Client: The target is TsaE, a tRNA threonylcarbamoyladenosine biosynthesis protein from a Myxococcales bacterium.

Target sequence: MIGATEGWLLTDAEATRAAGAALGRLVPAGLVLLAEGDLGAGKTTFAQGLARGLGVPPEHYVNSPTFAILQTHPGRVPFHHIDLYRLGDPDEIWALGLDDVLEGDGVSFVEWPERWPELAEGPHLRVHLADGPGGGRRLEITAQGAVAEGVRQAFIAAHGS

Starting minibinder: NKKERKIKMLKKEIKELFELFDIAKELHKKGILNEEQFIEIMTVIFKAMGKAEKALRIVRKAR

Predicted structure:
């Protein structure tokens, strides 16, 4: 069913990591994930899960790359963790080759994507985390583009709602 | 025109890949594919979809 909106209630940080891991097992090279949510909403915890699902070794510490803007981890495909919070000049996108990274051989998880609004115009999977009941989190996933929609449907089938 | 025919062909290819995805989901639900096999097939299907989707964007921008 195209257009069905699914939300998931995540009771704790490990539930957030588990949801990320389920998605990480499904994502193909070239997919861009846009992470939305307030500071502290669990975006980095979800990224840790995503890395786990991609097979990033557990001894690799996954944290927001902040000053570096981009950090790449080895997995089933390379995992590009991008944090645009400190993006100063839009020319930095091209100077760092971020557009080439997104088109390349890995999966990209982009925090603070509103700093690069053109990302929302192309194909992507949007991962939205918000506060949920009982101190948990609410996860919503929406897709733009055929690959993203396929991944979303596979996640629904495997993870339930 | 030739541009519109190319777009239609690529959209048909994506639709056919979705049909294969639906088959893979059904085989997984029936237990014919285990989780690892399902992920392997899904990876192949999504890779092909990605190539078609990229080609579609290029053709749409061509003038």
């Amino acid at each position: 069913m195209i257009g069905a909106t699914e939300g998931w209630l995540l009771t704790d940080a490990e539930a957030t990591r588990a949801a990320g891991a389920a998605l990480g097992r499904l994502v193909p090279a070239g997919l861009v994930l846009l992470a939305e949510g307030d500071l502290g909403a669990g975006k980095t915890t979800f990224a840790q899960g995503l890395a786990r699902g991609l097979g990033v070794p557990p001894e690799h510490y996954v944290n927001s790359p902040t000053f570096a803007i981009l950090q790449t981890h080895p997995g089933r495909v390379p995992f590009h963790h991008i944090d645009l919070y400190r993006l100063g000049d839009p020319d930095e996108i091209w100077a760092l080759g971020l557009d080439d990274v997104l088109e390349g051989d890995g999966v990209s998880f982009v925090e603070w994507p509103e700093r690069w609004p053109e990302l929302a115009e192309g194909p992507h999977l949007r991962v939205h985390l918000a506060d949920g009941p009982g101190g948990g989190r609410r996860l919503e996933i929406t897709a733009q583009g055929a690959v993203a929609e396929g991944v979303r449907q596979a996640f629904i089938a495997a993870h339930g709602s | 025109n030739k541009k519109e025919r190319k777009i239609k062909m690529l959209k048909k290819e994506i639709k056919e890949l979705f049909e294969l995805f639906d088959i893979a989901k059904e085989l997984h639900k029936k237990g014919i594919l285990n989780e690892e096999q399902f992920i392997e097939i899904m990876t192949v299907i999504f890779k092909a979809m990605g190539k078609a989707e990229k080609a579609l964007r290029i053709v749409r921008k061509a003038r």

Consultant: All the structures and effects on binding discussed here are computational predictions, not measurements.

Client: Suppose Phe18Arg + Lys25Gln + Ile39Trp goes into the starting binder, our first parent. What happens to binding?

Consultant: It is predicted to weaken, so the parent stays. Binder Phe18 normally rests against target Ala146, Glu149 and Gly150, Lys25 hydrogen-bonds to target Gln153, and Ile39 grazes target Arg25 and Leu26. The candidate cannot be placed reliably, so its contacts are unknown. Trading an aromatic ring for a charge may cost packing.

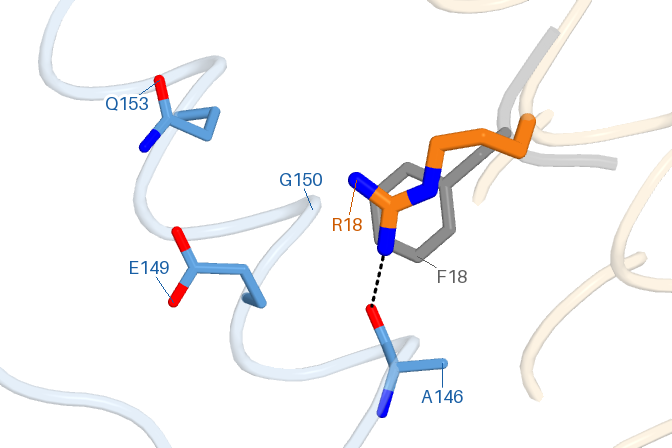
Phe18Arg, with the old side chain gray, the new one orange, and target Ala146, Glu149, Gly150 and Gln153 blue. Throughout, dashed lines are the polar contacts of just the one model drawn; a bond that most other predictions lack is treated as absent in the text.

Client: Does Glu35Leu + Arg57Ile improve complementarity with the target?

Consultant: Yes, predicted binding improves greatly, and this becomes the parent. Binder Glu35 has no stable partner, whereas Leu35 just reaches target Ala158. Ile57 gives up arginine's salt bridge to target Glu103 but still lies against target Pro123. Binder Phe38 and Ile39 gain packing on target Ala154 and Leu26 respectively, while Phe18 trades target Ala146 for Gln153. The nonpolar replacements may seat the second helix better, though neither can be credited alone.

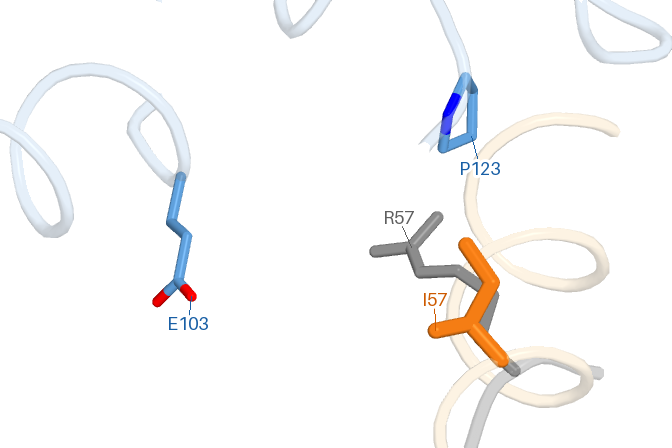
Arg57Ile beside target Glu103 and Pro123.

Client: Compared with the parent, does Lys25Gln + Met49Phe + Glu53Tyr bind better?

Consultant: No, predicted binding declines sharply, with no trustworthy placement. In the parent, Lys25 bonds to target Gln153, Met49 covers target Ala146 and Val147, and Glu53 fits against target Pro123 and Gly145 while hydrogen-bonding to the Ala146 backbone. Two rigid rings may be too bulky so near the target's main chain.

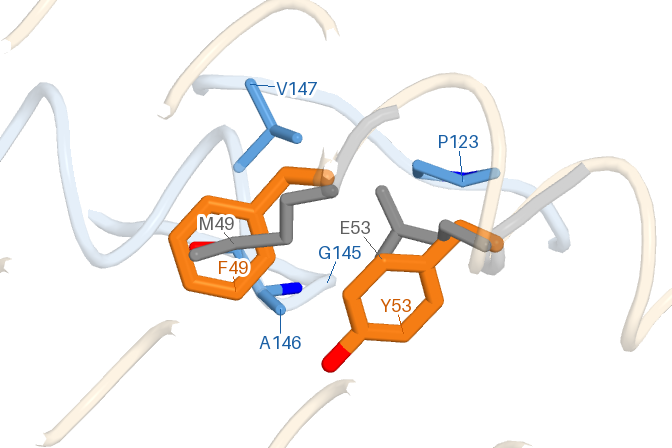
Glu53Tyr + Met49Phe laid onto the parent's pose, with target Pro123, Gly145, Ala146 and Val147.

Client: Is binding lost with Lys6Arg + Phe46Leu + Ala48Glu?

Consultant: No, it is predicted to be preserved, but without a gain the parent stays. Binder Leu46 keeps phenylalanine's contacts with target Gly150 and Val151 and exchanges Pro28 for Leu26. Binder positions 6 and 48 make no lasting contact either way. Other shifts may cancel out: binder Glu36 gains a salt bridge to target Arg25, for example, while Phe38 leaves target Ala154.

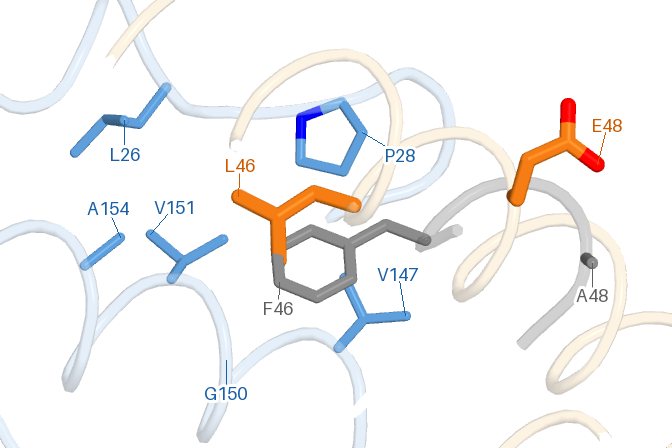
Phe46Leu + Ala48Glu, with target residues including Leu26, Pro28, Gly150 and Val151.

Client: Suppose we introduce His28Phe + Lys47Thr. What happens?

Consultant: Binding is expected to improve, and both mutations are carried forward. Binder His28 has no steady contact, but Phe28 lies on target Ala157 and Ala158, and binder Lys25 now also meets that Ala157. Position 47 stays out of contact, so the likelier cause is the nonpolar ring covering two alanine methyl groups, although it is not tested alone.

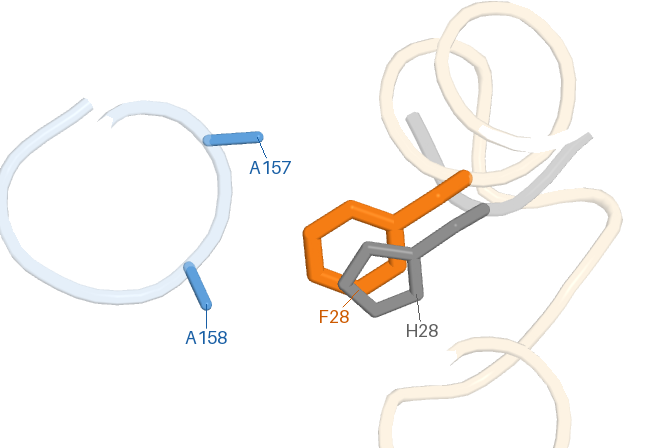
His28Phe beside target Ala157 and Ala158.

Client: Does Phe28Ile + Leu35Lys + Ile39Glu improve the fit?

Consultant: No, modelled binding is far worse, and the binder's position becomes uncertain. The parent's Phe28 covers target Ala157 and Ala158, Leu35 brushes target Arg25 and Ala158, and Ile39 leans on target Leu26. Placing charges on this largely nonpolar surface probably carries a cost in shedding water, and losing the ring may add to it.

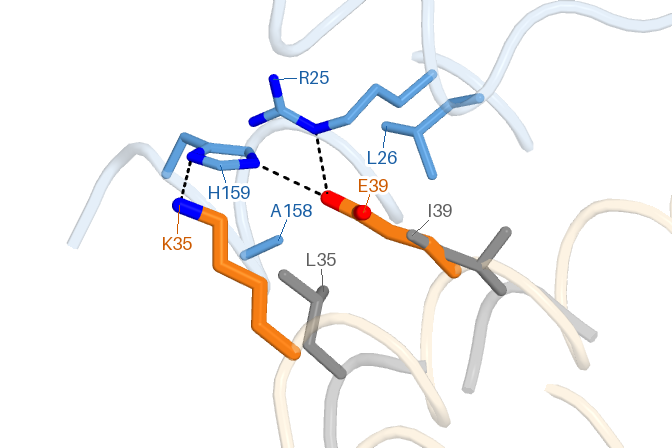
Ile39Glu + Leu35Lys near target Arg25, Leu26, Ala158 and His159.

Client: Next to the parent, does Ile14Ser + Leu35Asp + Phe46Leu have improved binding?

Consultant: No, computed binding falls steeply. Binder Ser14 loses a light touch on target Ala146, and Asp35 those on target Arg25 and Ala158. Leu46 retains target Gly150 and Val151 but not Pro28, and binder Phe18 comes off target Glu149, Gly150 and Gln153. Since Phe46Leu is tolerated in an earlier combination, the polar replacements are the stronger suspects.

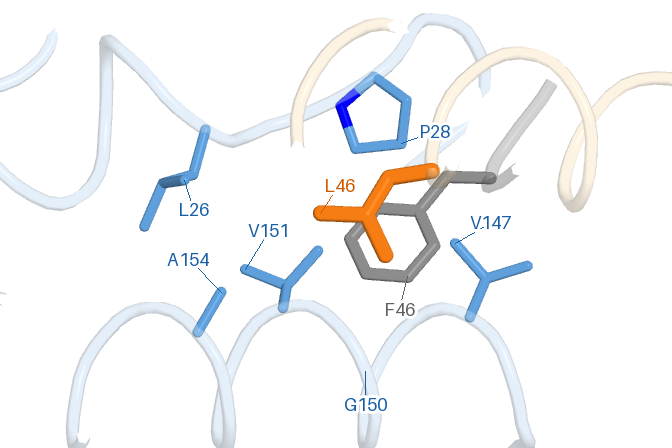
Phe46Leu, with target residues including Pro28, Gly150 and Val151.

Client: Is binding lost or retained with Leu35Val + Ile39Leu?

Consultant: It is predicted to drop a great deal, and no dependable complex emerges. The parent's Leu35 only skims target Arg25 and Ala158, while Ile39 sits on target Leu26. Both replacements remain nonpolar, so length and branching may matter, but these contacts do not explain so large an effect.

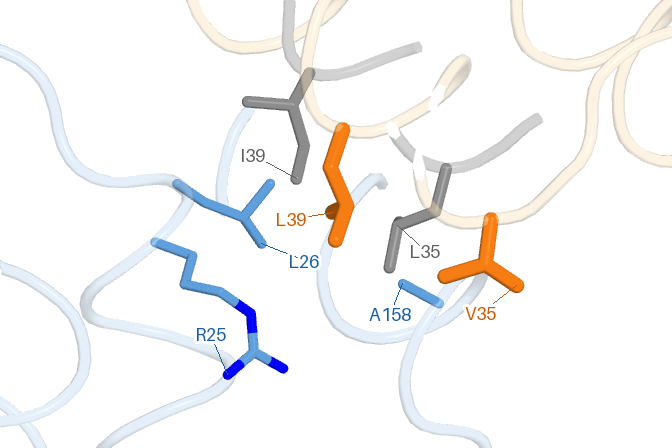
Ile39Leu + Leu35Val near target Arg25, Leu26 and Ala158.

Client: What would happen with Phe21Trp + Glu53Gln?

Consultant: Binding is expected to weaken severely, leaving the new contacts unresolved. Binder Phe21 lies over target Gly150, Gln153 and Ala154, where the small glycine and alanine let a ring approach the helix closely. Tryptophan may overfill that space. Glutamine, being neutral, may also weaken binder Glu53's hydrogen bond to the backbone of target Ala146.

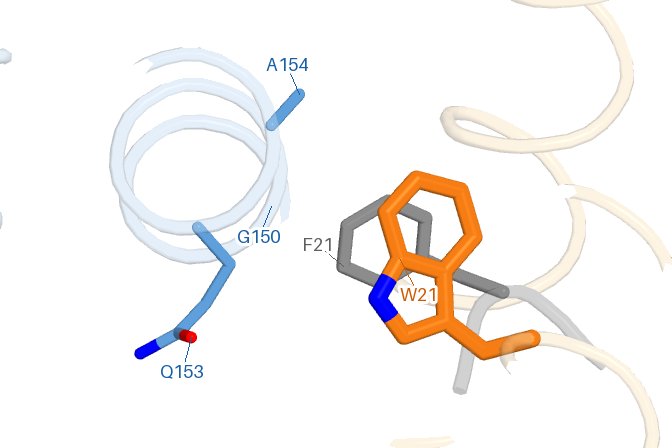
Phe21Trp beside target Gly150, Gln153 and Ala154.

Client: Does Lys25Glu + Ile39Leu make the interface more complementary?

Consultant: No, predicted binding worsens greatly. Binder Glu25 still touches target Ala157 but lacks lysine's hydrogen bond to target Gln153, and Phe18 loses target Glu149 and Gln153. Leu39 keeps target Leu26 and adds Arg25. Losing the lysine donor may hurt, yet Ile39Leu also appears in an earlier steep decline, so either could be responsible.

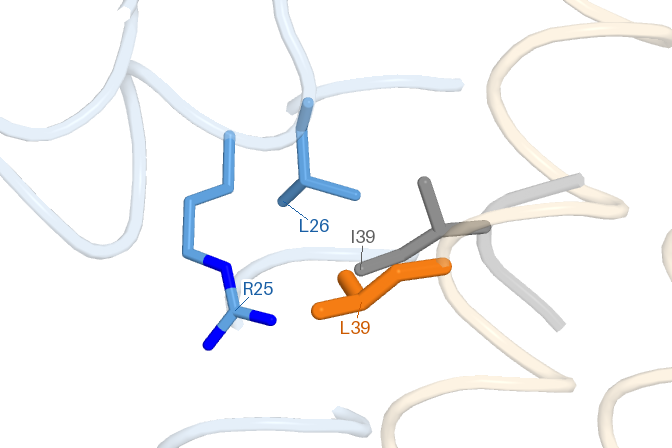
Ile39Leu beside target Arg25 and Leu26.

Client: Does the Glu53Ser + Ile57Phe candidate bind better than the parent?

Consultant: No, modelled binding is much poorer, with no convincing bound arrangement. The parent's Glu53 and Ile57 both press on target Pro123, and Glu53 bonds to the backbone of target Ala146. Serine is probably too short to reach that backbone, and phenylalanine may crowd the proline's loop.

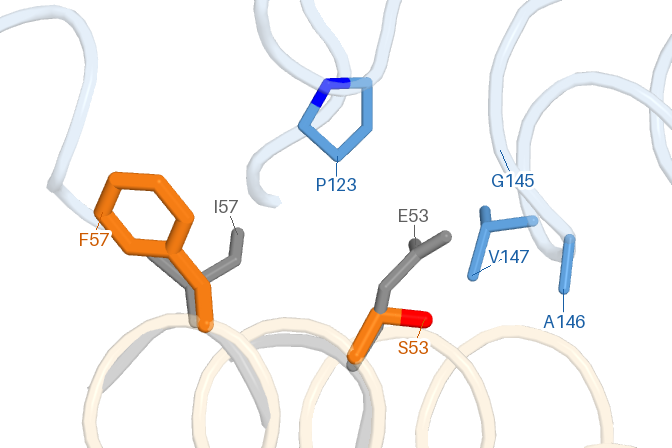
Glu53Ser + Ile57Phe laid onto the parent's pose, with target Pro123, Gly145, Ala146 and Val147.

Client: Is binding lost or kept with Phe21Met + Phe28Asp + Glu53Asp?

Consultant: A large loss is predicted, and where the candidate sits is unclear. It removes binder Phe21's ring from target Gly150, Gln153 and Ala154, and puts a charge where Phe28 covers target Ala157 and Ala158. Binder Asp53 keeps glutamate's charge but may fall short of the target backbone. Their effects cannot be separated.

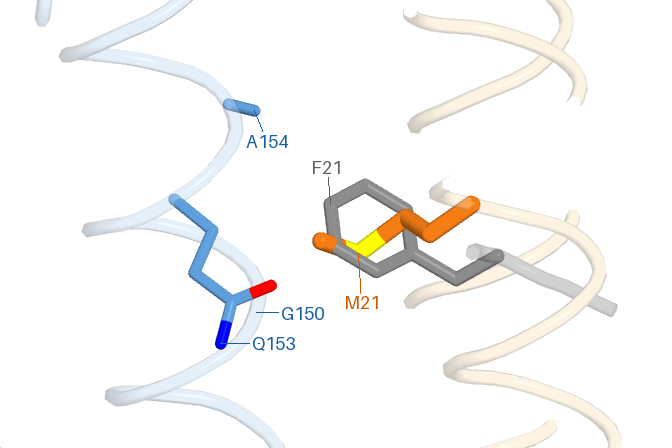
Phe21Met beside target Gly150, Gln153 and Ala154.

Client: Suppose the binder carries Phe18Leu + Phe21Tyr + Met49Leu. How does it fare?

Consultant: Binding is expected to be far weaker, and no reliable pose is found. The parent's Phe18 and Phe21 share target Gly150 and Gln153, while Met49 rests on target Ala146 and Val147. Shorter leucines and an added hydroxyl look like mild changes, so the result suggests a need for closely matched shapes.

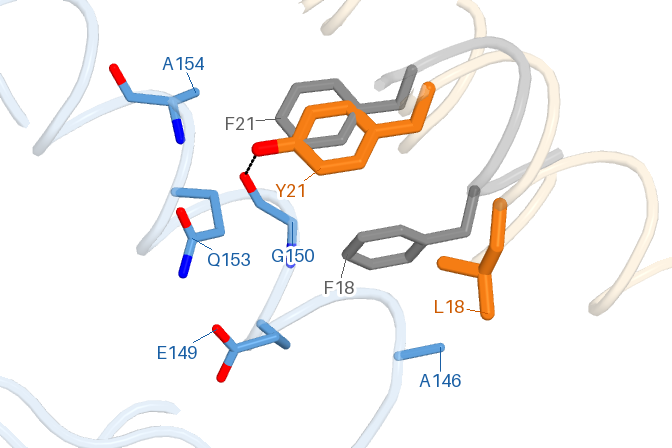
Phe21Tyr + Phe18Leu near target Ala146, Glu149, Gly150, Gln153 and Ala154.

Client: Does Lys6Arg + Glu36Asp + Met42Ala improve complementarity?

Consultant: Yes, computed binding improves, making this the parent. Binder Asp36 forms a salt bridge with target Arg25, which Glu36 lacks in the outgoing parent. Ala42 gives up methionine's contact with target Leu26, but binder Thr43 now packs there, and Leu35 settles onto target Ala158. Position 6 remains uninvolved. Both the charge pair and the room freed at position 42 may contribute.

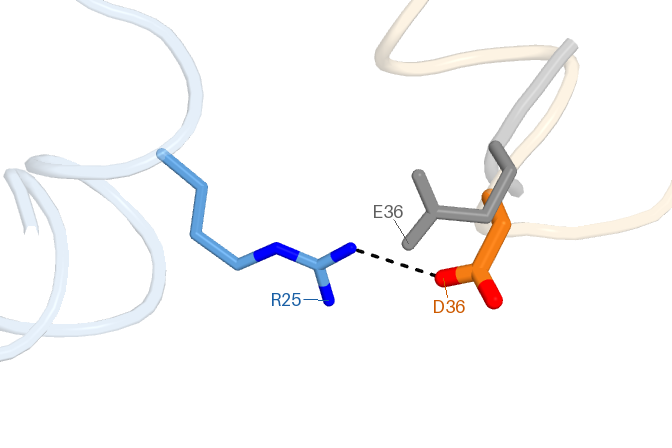
Glu36Asp beside target Arg25.

Client: Against this parent, does Gln37Glu + Thr43Arg + Ala62Met improve binding?

Consultant: No, predicted binding is on a par, and the parent stays. Binder Arg43 keeps threonine's contact with target Leu26, hydrogen-bonds to the backbone of target Arg25 and lies against target Arg76. Repulsion from Arg76 may offset those additions. Binder positions 37 and 62 have no steady partner before or after.

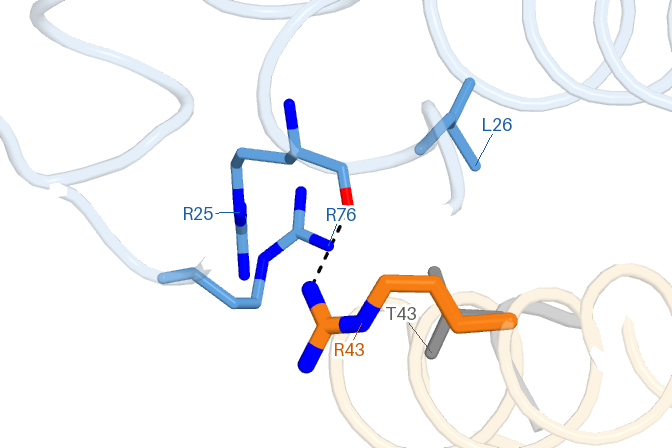
Thr43Arg near target Arg25, Leu26 and Arg76.

Client: Is binding lost with Leu35Thr + Phe38Leu?

Consultant: Yes, it is predicted to decline. Binder Thr35 only grazes target Ala158, where leucine packs. Phe38 spans target Ala154 and Ala157, whereas Leu38 scarcely reaches the latter. Binder Phe28 also loses target Ala158. These alanines protrude so little that the binder probably has to supply the bulk.

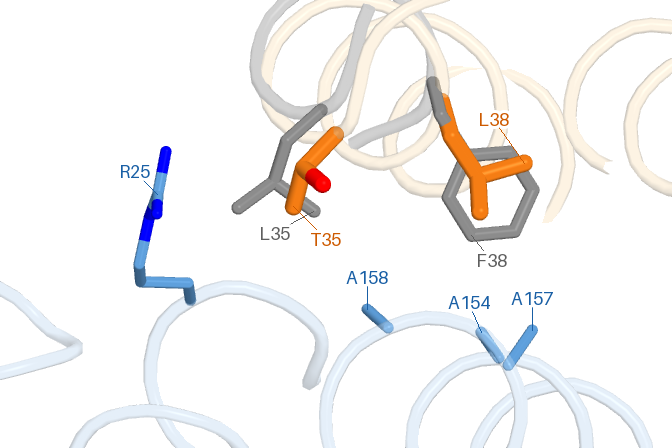
Phe38Leu + Leu35Thr near target Arg25, Ala154, Ala157 and Ala158.

Client: What happens if Leu35Phe + Glu53Val is introduced?

Consultant: Predicted binding weakens drastically, and the binder adopts a different pose. Phe35 loses leucine's contact with target Ala158. Val53 keeps neither glutamate's packing on target Pro123 and Val147 nor its bond to the Ala146 backbone. Every candidate replacing Glu53 fares much worse, suggesting an anchor, although it is never mutated alone.

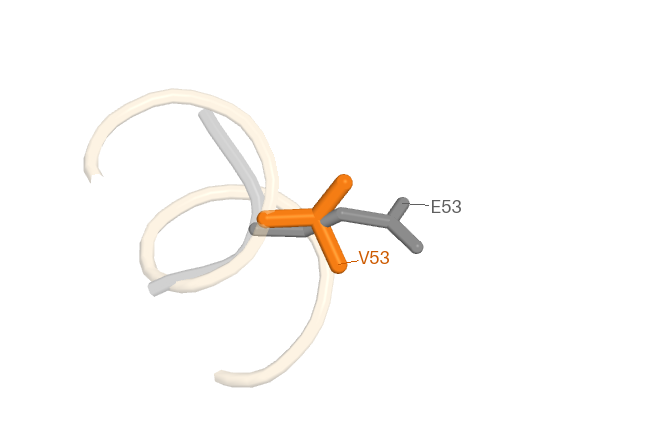
Glu53Val, with the parent laid onto the new pose and no target residue near enough to draw.

Client: Does Thr43Arg + Val44Gly give a better fit?

Consultant: No, modelled binding is essentially unchanged, so neither is kept. Binder Arg43 again retains target Leu26 and adds a bond to the Arg25 backbone, while approaching the like charge of target Arg76. Position 44 makes no stable contact either way. Glycine tends to destabilize helices, but no net penalty appears here.

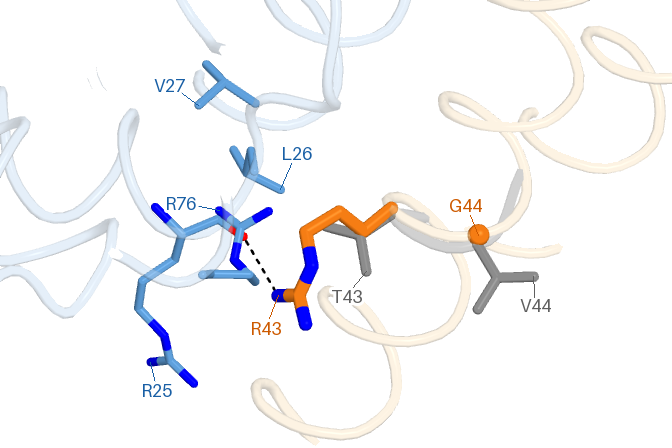
Thr43Arg + Val44Gly near target Arg25, Leu26, Val27 and Arg76.

Client: Which design is best overall?

Consultant: The one carrying Lys6Arg + His28Phe + Glu35Leu + Glu36Asp + Met42Ala + Lys47Thr + Arg57Ile. It is predicted to bind far better than the start, with a confidently modelled interface.

Final sequence: NKKERRIKMLKKEIKELFELFDIAKELFKKGILNLDQFIEIATVIFTAMGKAEKALIIVRKAR

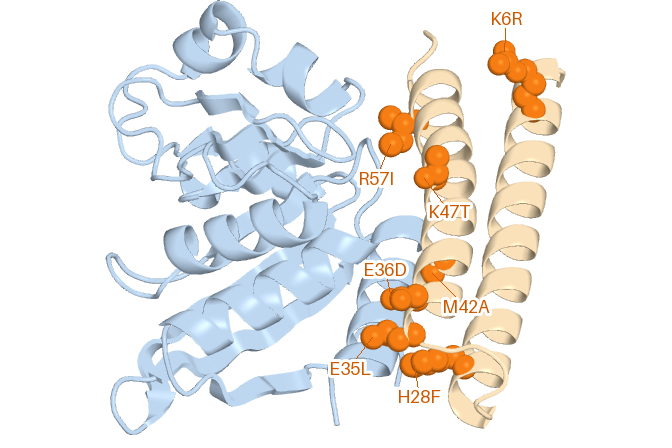
The whole final complex, with the target pale blue, the binder pale orange and side chains that differ from the start as orange spheres.

Client: What does this target want from a binder?

Consultant: The predictions favor large nonpolar side chains over the target helix from Ala146 to Ala158, which is rich in small residues. The binder supplies phenylalanines at 18, 21, 28, 38 and 46, plus Leu35 and Met49. Alongside, binder Ile39 and Thr43 cover target Leu26, and binder Ile57 meets target Pro123.

The favored polar links are binder Glu53 to the backbone of target Ala146, Lys25 to target Gln153, Asp36 to target Arg25, and Lys54 to the backbone of target Glu103. The salt bridge from binder position 57 appears dispensable, and arginine at 43 brings no net gain.

Because the mutations come in groups, individual rules remain inferences. Still, the predictions argue against replacing binder Glu53 or Lys25, putting charges at 28, 35 or 39, resizing the rings at 18, 21 or 38, or assuming that leucine can stand in for Ile39.